The target was a bacterial histone deacetylase-like amidohydrolase.

Its sequence: MSDVGLLIDDRFLEHDTGRGHPERPERLVAIRDALHQAGCTALCRPVEATPIDAHLLTQIHTRDYLERVQHACAAGAPFIDVPDSAICPRSDEIARLAAGGVVNAALQVASGRLRRAFCAVRPPGHHAERESSMGFCLFNNIALAAQALRREFGLSRILILDWDVHHGNGTQHIFEADADVMFVSLHGHPDFLYPGSGYATETGVGAGLGYTLNVPFMPGADDAECLRALRTLVLPAVHRFAPQFVLISAGFDAHGDDPLGNLRLSDHAFDELSRAMIEVADASAGGRLVSVLEGGYDLAALGRCTVGHVKALLTT

The starting minibinder: DREERLEQLIAAFRWQFRFQLDRFRRRANPSDRRDFRRHGGRRFRRALYYFRRRFRRLLRRFLRE

The predicted pose of the binder on its target:
Amino acid sequence: MSDVGLLIDDRFLEHDTGRGHPERPERLVAIRDALHQAGCTALCRPVEATPIDAHLLTQIHTRDYLERVQHACAAGAPFIDVPDSAICPRSDEIARLAAGGVVNAALQVASGRLRRAFCAVRPPGHHAERESSMGFCLFNNIALAAQALRREFGLSRILILDWDVHHGNGTQHIFEADADVMFVSLHGHPDFLYPGSGYATETGVGAGLGYTLNVPFMPGADDAECLRALRTLVLPAVHRFAPQFVLISAGFDAHGDDPLGNLRLSDHAFDELSRAMIEVADASAGGRLVSVLEGGYDLAALGRCTVGHVKALLTT
Amino acid sequence: DREERLEQLIAAFRWQFRFQLDRFRRRANPSDRRDFRRHGGRRFRRALYYFRRRFRRLLRRFLRE
């Protein structure tokens, strides 16, 4: 048994997005089954999902928004803010468990109880703004983890690297004025893909200028283009930043088989992204790394890519 | 299983198309026409071109199975 944490909880399946919605419970079933079949689950330490501390949640999301989500779920509304953000009566509860579990994983890695962790959660988070839902996301899980690390461990250099094919608009906006959190996003070019933000010219604001790095790719970009950008643009900047902790918004929708993305990454590209971020964490963060599931909608590719990712966490 | 996979592909197509249509409509709206007026229609057509190419590729893969 290694000191790599795995957060996966069957209660996350109970966030019911309705028939036909691509952000479906079967995504986590595919991940759970693939990790089990590969022998990864037996080698990981379980991370417990508990409800997120309400005070921490208000440090990222507005009270008005939190009340709107809670009310909509209690009223049995089918969605919040936009029709794409499907909810059910339990969605608020499940989203708080997912965010709380992610925070638990981050704090256990920061304290040295775990070396690294992967969080297989639903709903995803990186599109959630301070005051609204977007892109299937309710609460910004990765942002809540970063905030917890800053408040509980006094960390002042936290990297969030987002390799989901969709620009992490919520995460960017939450931290764009903040020099303590560097946000890096690799995504499909805004002219061609949801959410339509993340131009290379978006580089932060105020005190945060220079701590946002957006790397958009034209439709059809593959491993060579992605890994070249990783080597020549991303790694020099993140090594200069010298993060004390590495957080990954780990979407797998840049895979060539994914129906919602527009890139052509193979399984290999995700293995290389994983290895590169582990090396960054080893160089300046004492090896501390937590990855959190975002998108990924082709179930077979999702299963294979998360196995590859967790194997990299286990073996390095 | 095969029918469910086709339904998911169609749902993804509808979702991506709706996003592009909404974006085009926002750019045509006077309140949204800051600096995109000259290029909005061209960007929309380019986005649809790449989207249709990807959808055809995924559909062909599905049919070969």

Every structure and every shift in binding here came from computation, not from measurement.

## Candidate 1: A11Y, F19M, R43I

Let's begin with three mutations at once. On the binder's first helix, A11Y replaced an alanine that grazed the target's Gly20, and F19M replaced a ring lying against target Leu193, Tyr194 and Pro195. On the second helix, R43I removed an arginine that formed a salt bridge with target Asp191.

Predicted affinity hardly moved, so the starting design remained the parent, the best so far and the basis for further mutations. The tyrosine reached target His21, Pro22 and Phe136 and hydrogen-bonded to Asp84, but the methionine lost Pro195, and the isoleucine merely rested against Asp191. Gains and losses may have cancelled.

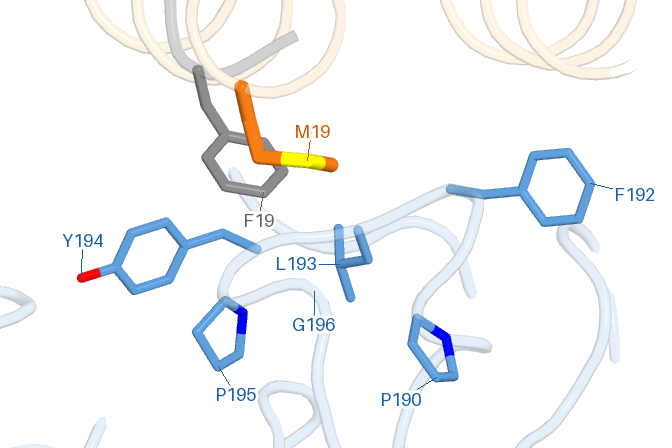
F19M near target Leu193, Tyr194 and Pro195, with the old side chain gray, the new one orange and target residues blue. Each close-up shows one of several predicted models, with close polar atoms joined by dashes; the description keeps to bonds found in a majority of the models.

## Candidate 2: Q8V

The binder's Gln8, on the first helix, leaned against target Arg24. Q8V made it shorter and nonpolar.

This candidate was predicted to bind better and became the parent. Valine kept the contact with Arg24 and added target Gly20 and Pro22. A compact, branched hydrocarbon probably suited that loop, where glycine leaves room and proline offers a nonpolar ring. Elsewhere, binder Arg61 gained a salt bridge to target Asp298.

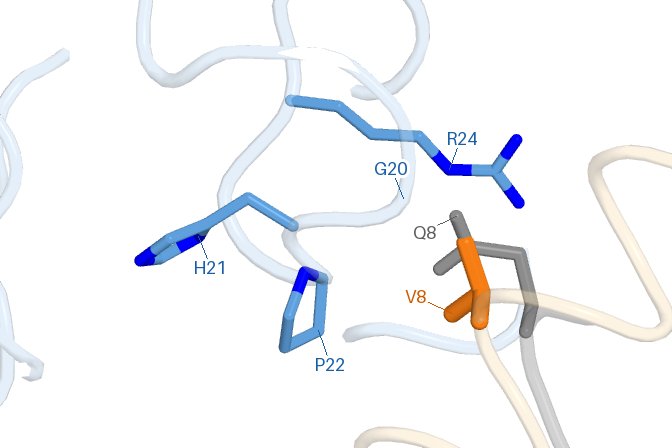
Q8V beside target Gly20, Pro22 and Arg24.

## Candidate 3: R57Y

Now to the second helix, where binder Arg57 hydrogen-bonded to the backbone of target Gly256 while lying against another positive residue, target Arg264. R57Y removed the binder's charge there.

The calculation favored the mutation, and it was carried forward. Yet the tyrosine only brushed target Gly256 and Asp257. Relief of charge repulsion was a possible reason, but hold it loosely: no firm new contact explained the gain.

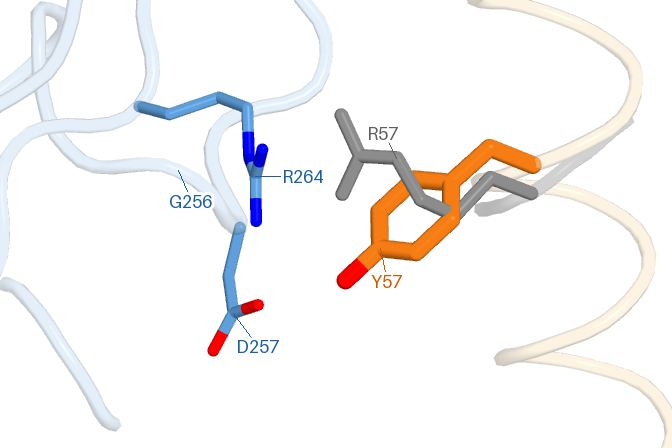
R57Y with target Gly256, Asp257 and Arg264.

## Candidate 4: R61Y

One turn along, binder Arg61 touched target Asp257, hydrogen-bonded to its backbone and paired with Asp298. R61Y made the same swap here.

Predicted affinity fell sharply, and the parent stayed. The tyrosine still touched Asp257, but both polar interactions were gone. Either their loss or a bulky ring beside acidic residues could have been responsible, and this candidate alone could not tell us which.

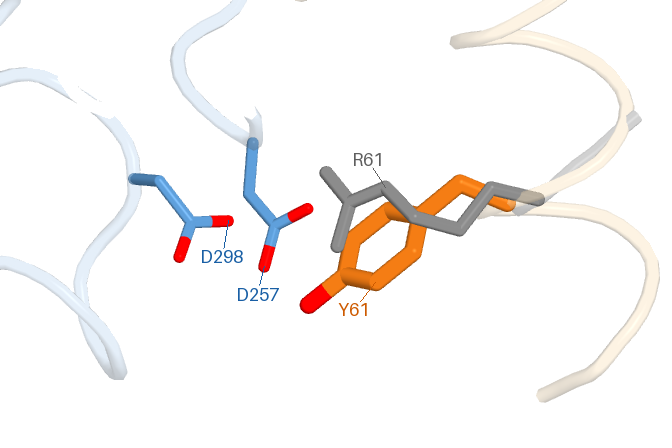
R61Y with target Asp257 and Asp298.

## Candidate 5: R46Q, R61Q

Here two arginines on the binder's second helix became glutamines. R46Q changed a residue resting on target Phe192, and R61Q changed the partner of target Asp257 and Asp298.

The pair was predicted to bind about as well as the parent and was not kept. Binder Gln46 still met Phe192, while Gln61 had no lasting contact. That pointed toward the ring as tyrosine's problem, although new contacts, including a salt bridge from binder Arg27 to target Asp191, might have masked a loss.

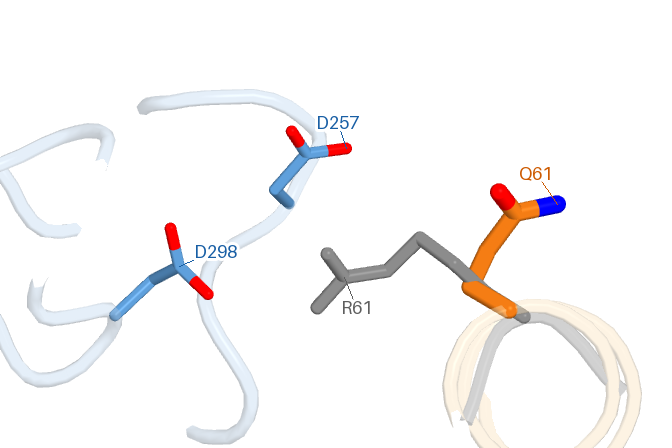
R61Q with target Asp257 and Asp298.

## Candidate 6: E3A

Near the start of the first helix, binder Glu3 made only glancing contact with target Arg19. E3A trimmed it to a methyl group.

The calculation was indifferent, and the glutamate stayed. Alanine made no persistent contact, and presumably there had been little to lose.

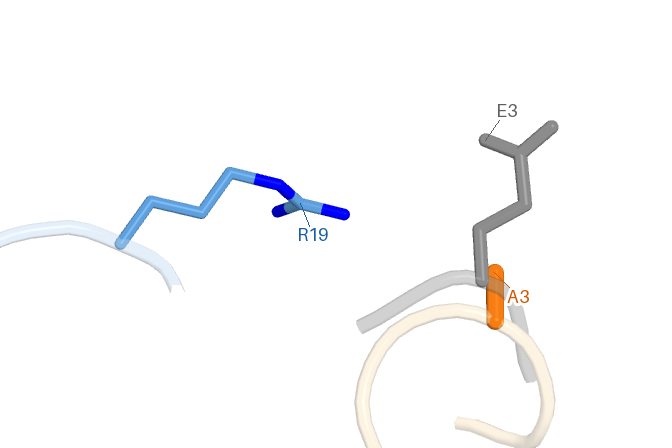
E3A near target Arg19.

## Candidate 7: R43K

In this parent, binder Arg43 scarcely reached target Asp191. R43K offered a different positive side chain.

Predicted affinity stayed level, so the parent stood. Lysine did form a salt bridge with Asp191, but binder Arg23 lost its hydrogen bond to target Tyr199. The two may have offset each other, and a charge pair often earns little when water competes for both partners.

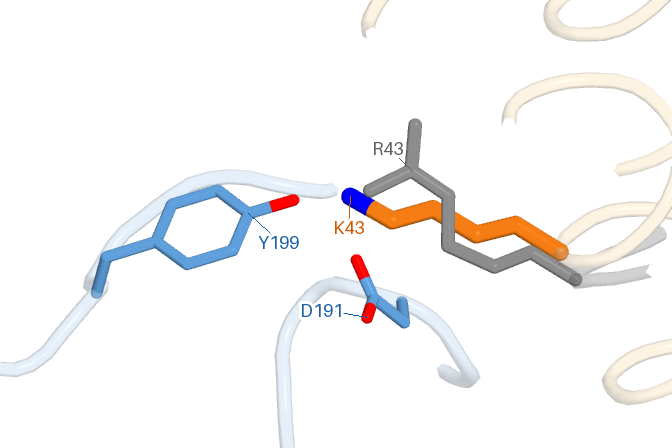
R43K with target Asp191 and Tyr199.

## Candidate 8: L58K

Binder Leu58, on the second helix, sat against target Asp257 and Pro259. L58K placed a positive charge there.

The calculation disfavored it, and leucine was retained. Lysine still touched Pro259 and hydrogen-bonded to the backbone of target Gly256 and Asp258, but binder Arg54 lost its bonds to those same residues. The lysine apparently competed with its own neighbor while giving up leucine's nonpolar fit.

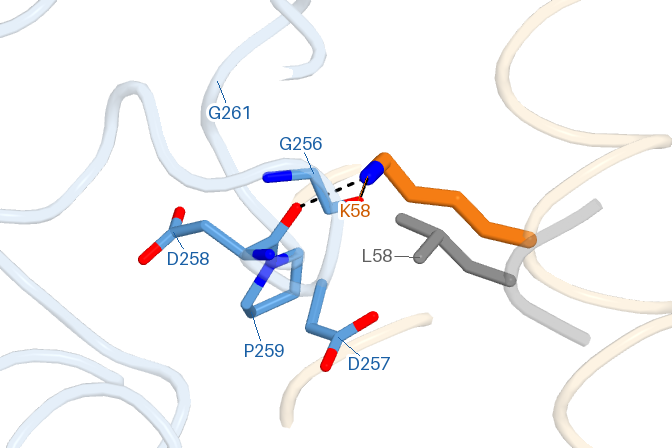
L58K beside target Gly256, Asp257, Asp258 and Pro259.

## Candidate 9: Q20L, H39E, Y57R

Q20L replaced a first-helix glutamine that hydrogen-bonded to the backbone of target Phe192. On the second helix, H39E changed a residue with no regular target partner, and Y57R removed the tyrosine skimming target Gly256 and Asp257.

Together they left predicted binding much as it was, and none was adopted. Leucine traded the hydrogen bond for nonpolar contact with Phe192, and the glutamate stayed off the interface. Arginine bonded to Gly256 and paired with Asp257, which perhaps balanced its closeness to target Arg264.

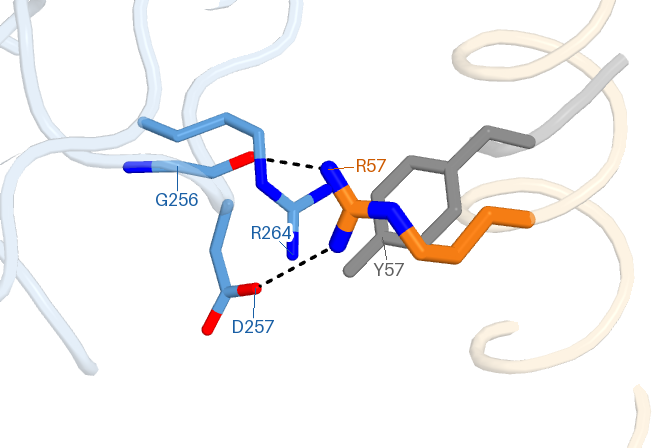
Y57R with target Gly256, Asp257 and Arg264.

## Candidate 10: R61A

Back to binder Arg61 and its contacts with target Asp257 and Asp298. R61A removed nearly the whole side chain.

There was no appreciable change in predicted affinity, and the parent was kept. Alanine held on to neither aspartate, and nothing new appeared elsewhere. So the arginine's contacts looked dispensable, and tyrosine's large penalty more likely came from the ring itself.

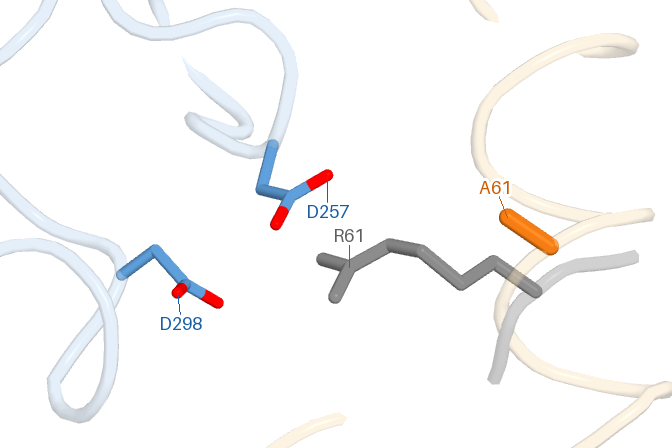
R61A with target Asp257 and Asp298.

## Candidate 11: F36G, R43I

Both mutations lay on the binder's second helix. F36G removed a ring with no stable target contact, and R43I replaced the arginine that just reached target Asp191.

Predicted affinity rose, and both passed into the new parent. Isoleucine settled against Asp191, while glycine stayed clear of the target. Binder Arg27 gained a salt bridge to Asp191, and binder Ala47 met target Phe192. The helices may have sat more snugly on this loop, but we cannot credit either mutation alone; R43I had also appeared in the neutral first candidate.

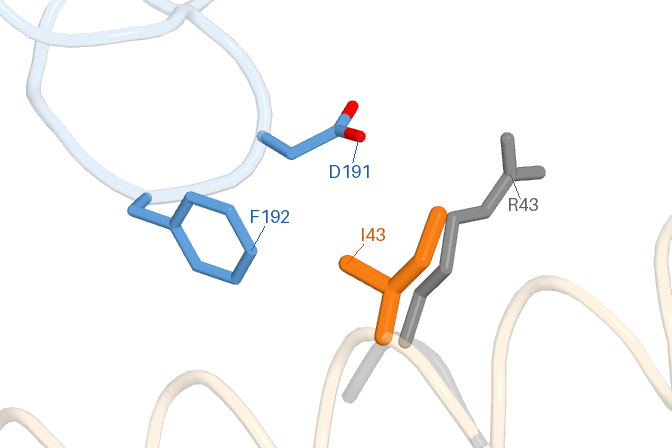
R43I with target Asp191 and Phe192.

## Candidate 12: Q16L, F19Q, Q20I

Q16L, F19Q and Q20I reversed a pattern of polarity on the binder's first helix. The two glutamines had hydrogen-bonded to the target backbone at Pro259 and Phe192, and the phenylalanine had covered target Leu193, Tyr194 and Pro195.

This combination was predicted to bind worse and was dropped. Leucine kept an existing contact with target Leu260, the new glutamine touched only Tyr194, and isoleucine had no consistent partner. Losing both backbone bonds and the aromatic surface plausibly hurt, though their shares could not be separated.

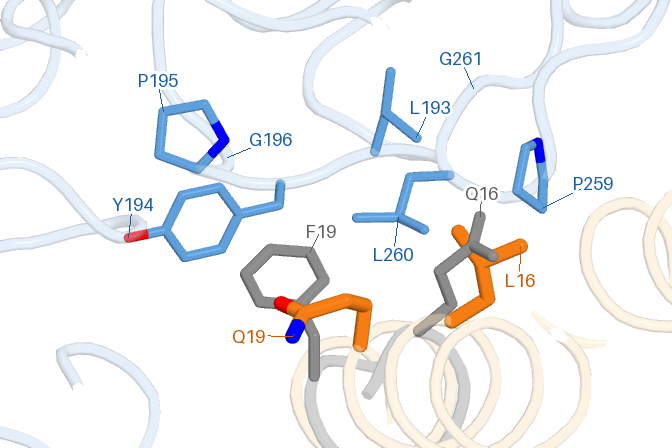
F19Q and Q16L with target Leu193, Tyr194, Pro195, Pro259 and Leu260.

## Candidate 13: Y57R

By now, binder Tyr57 was hydrogen-bonded to target Asp257. Y57R, on its own this time, restored the original residue.

The calculation had no real preference, so tyrosine stayed. Arginine again bonded to the backbone of target Gly256 and lay against Arg264. Notice that undoing an earlier gain cost essentially nothing. Simple charge repulsion could not explain both results, and the position's preference seemed to depend on its surroundings.

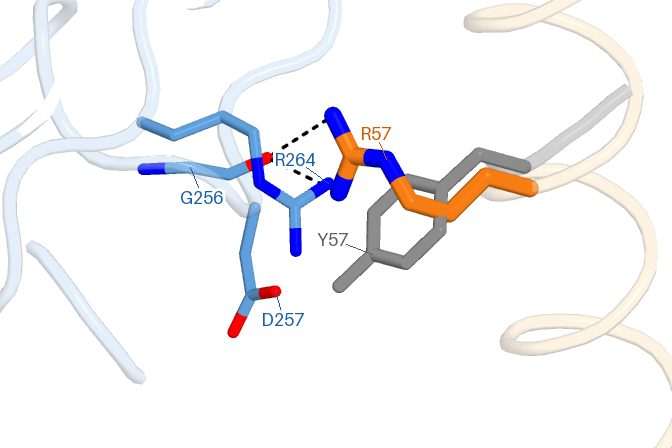
Y57R beside target Gly256, Asp257 and Arg264.

## Candidate 14: Q16R, Y57R, R61K

Q16R replaced the glutamine that touched target Leu260 and bonded to the Pro259 backbone. Y57R replaced the tyrosine bonded to target Asp257, and R61K shortened the arginine then paired with both Asp257 and Asp298.

The trio was favored by the calculation and became the parent. Binder Arg16 kept Leu260 and bonded to the backbone of target Gly261. Binder Arg57 formed a salt bridge with Asp257, which binder Lys61 simply touched. Elsewhere, binder Phe13 met target Pro259, and binder Phe19 reached target Phe192. Since Y57R alone had been neutral, Q16R was a plausible contributor, but it was never tested separately.

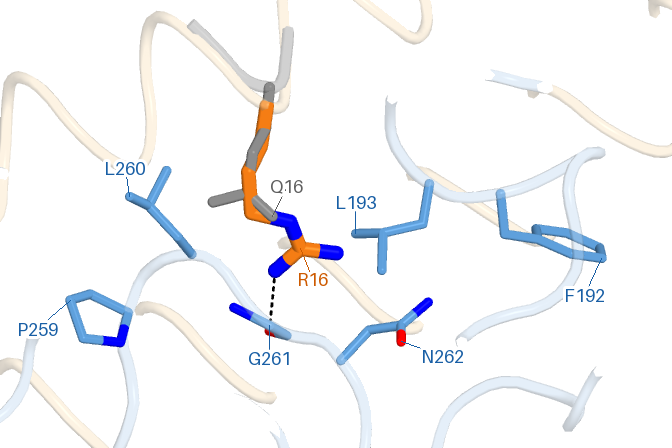
Q16R with target Pro259, Leu260 and Gly261.

## Candidate 15: R23Q

Binder Arg23, on the first helix, formed a salt bridge with target Asp191 and hydrogen bonds to Tyr199 and the backbone of Pro190 and Gly196. R23Q made it shorter and neutral.

Predicted affinity was about the same, and the parent remained. Glutamine maintained none of those contacts. Binder Gln20 regained its bond to the backbone of target Phe192, perhaps compensating, but the contacts did not fully explain this tolerance.

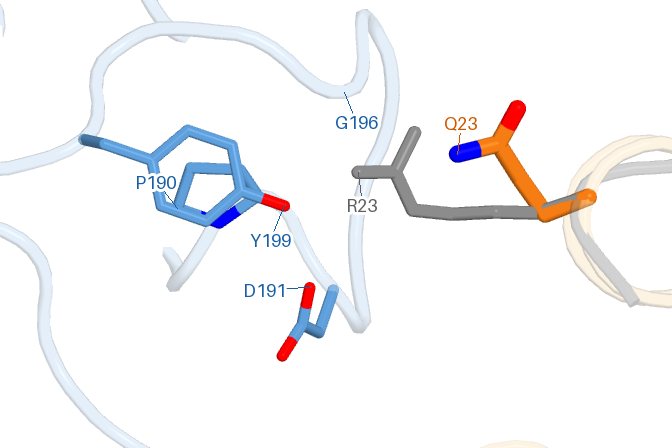
R23Q with target Pro190, Asp191, Gly196 and Tyr199.

## What the predictions favored

The best design was candidate 14, predicted to bind far better than the start. It carried Q8V, Q16R, F36G, R43I and R61K, with position 57 back at arginine.

Its sequence: DREERLEVLIAAFRWRFRFQLDRFRRRANPSDRRDGRRHGGRIFRRALYYFRRRFRRLLRKFLRE

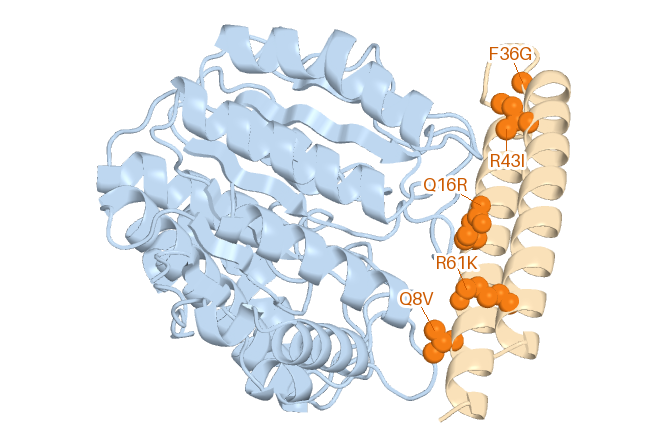
The whole final complex, with the target pale blue, the binder pale orange and side chains that differ from the start as orange spheres.

So what did this target want? The predictions favored nonpolar side chains against its proline-containing loops: valine at binder position 8 beside target Pro22, and leucine at 58 beside Pro259. Phenylalanine at 19 covered the target's stretch from Phe192 to Gly196, though it was only changed alongside other residues.

The favored design also offered hydrogen bond donors to the target's backbone, from binder Arg16, Gln20 and Arg54. Binder Trp15 lay against target Phe136 and Leu260, but like Arg54 it was never mutated, so its importance was inferred from the structure. Glycine at 36 and isoleucine at 43 were favored as a pair, while individual salt bridges from binder positions 23, 43 and 61 seemed to matter little.

As for what to avoid, the predictions argued against lysine at 58, against reversing the polarity of 16, 19 and 20 together, and most strongly against tyrosine at 61, where small or flexible side chains were tolerated.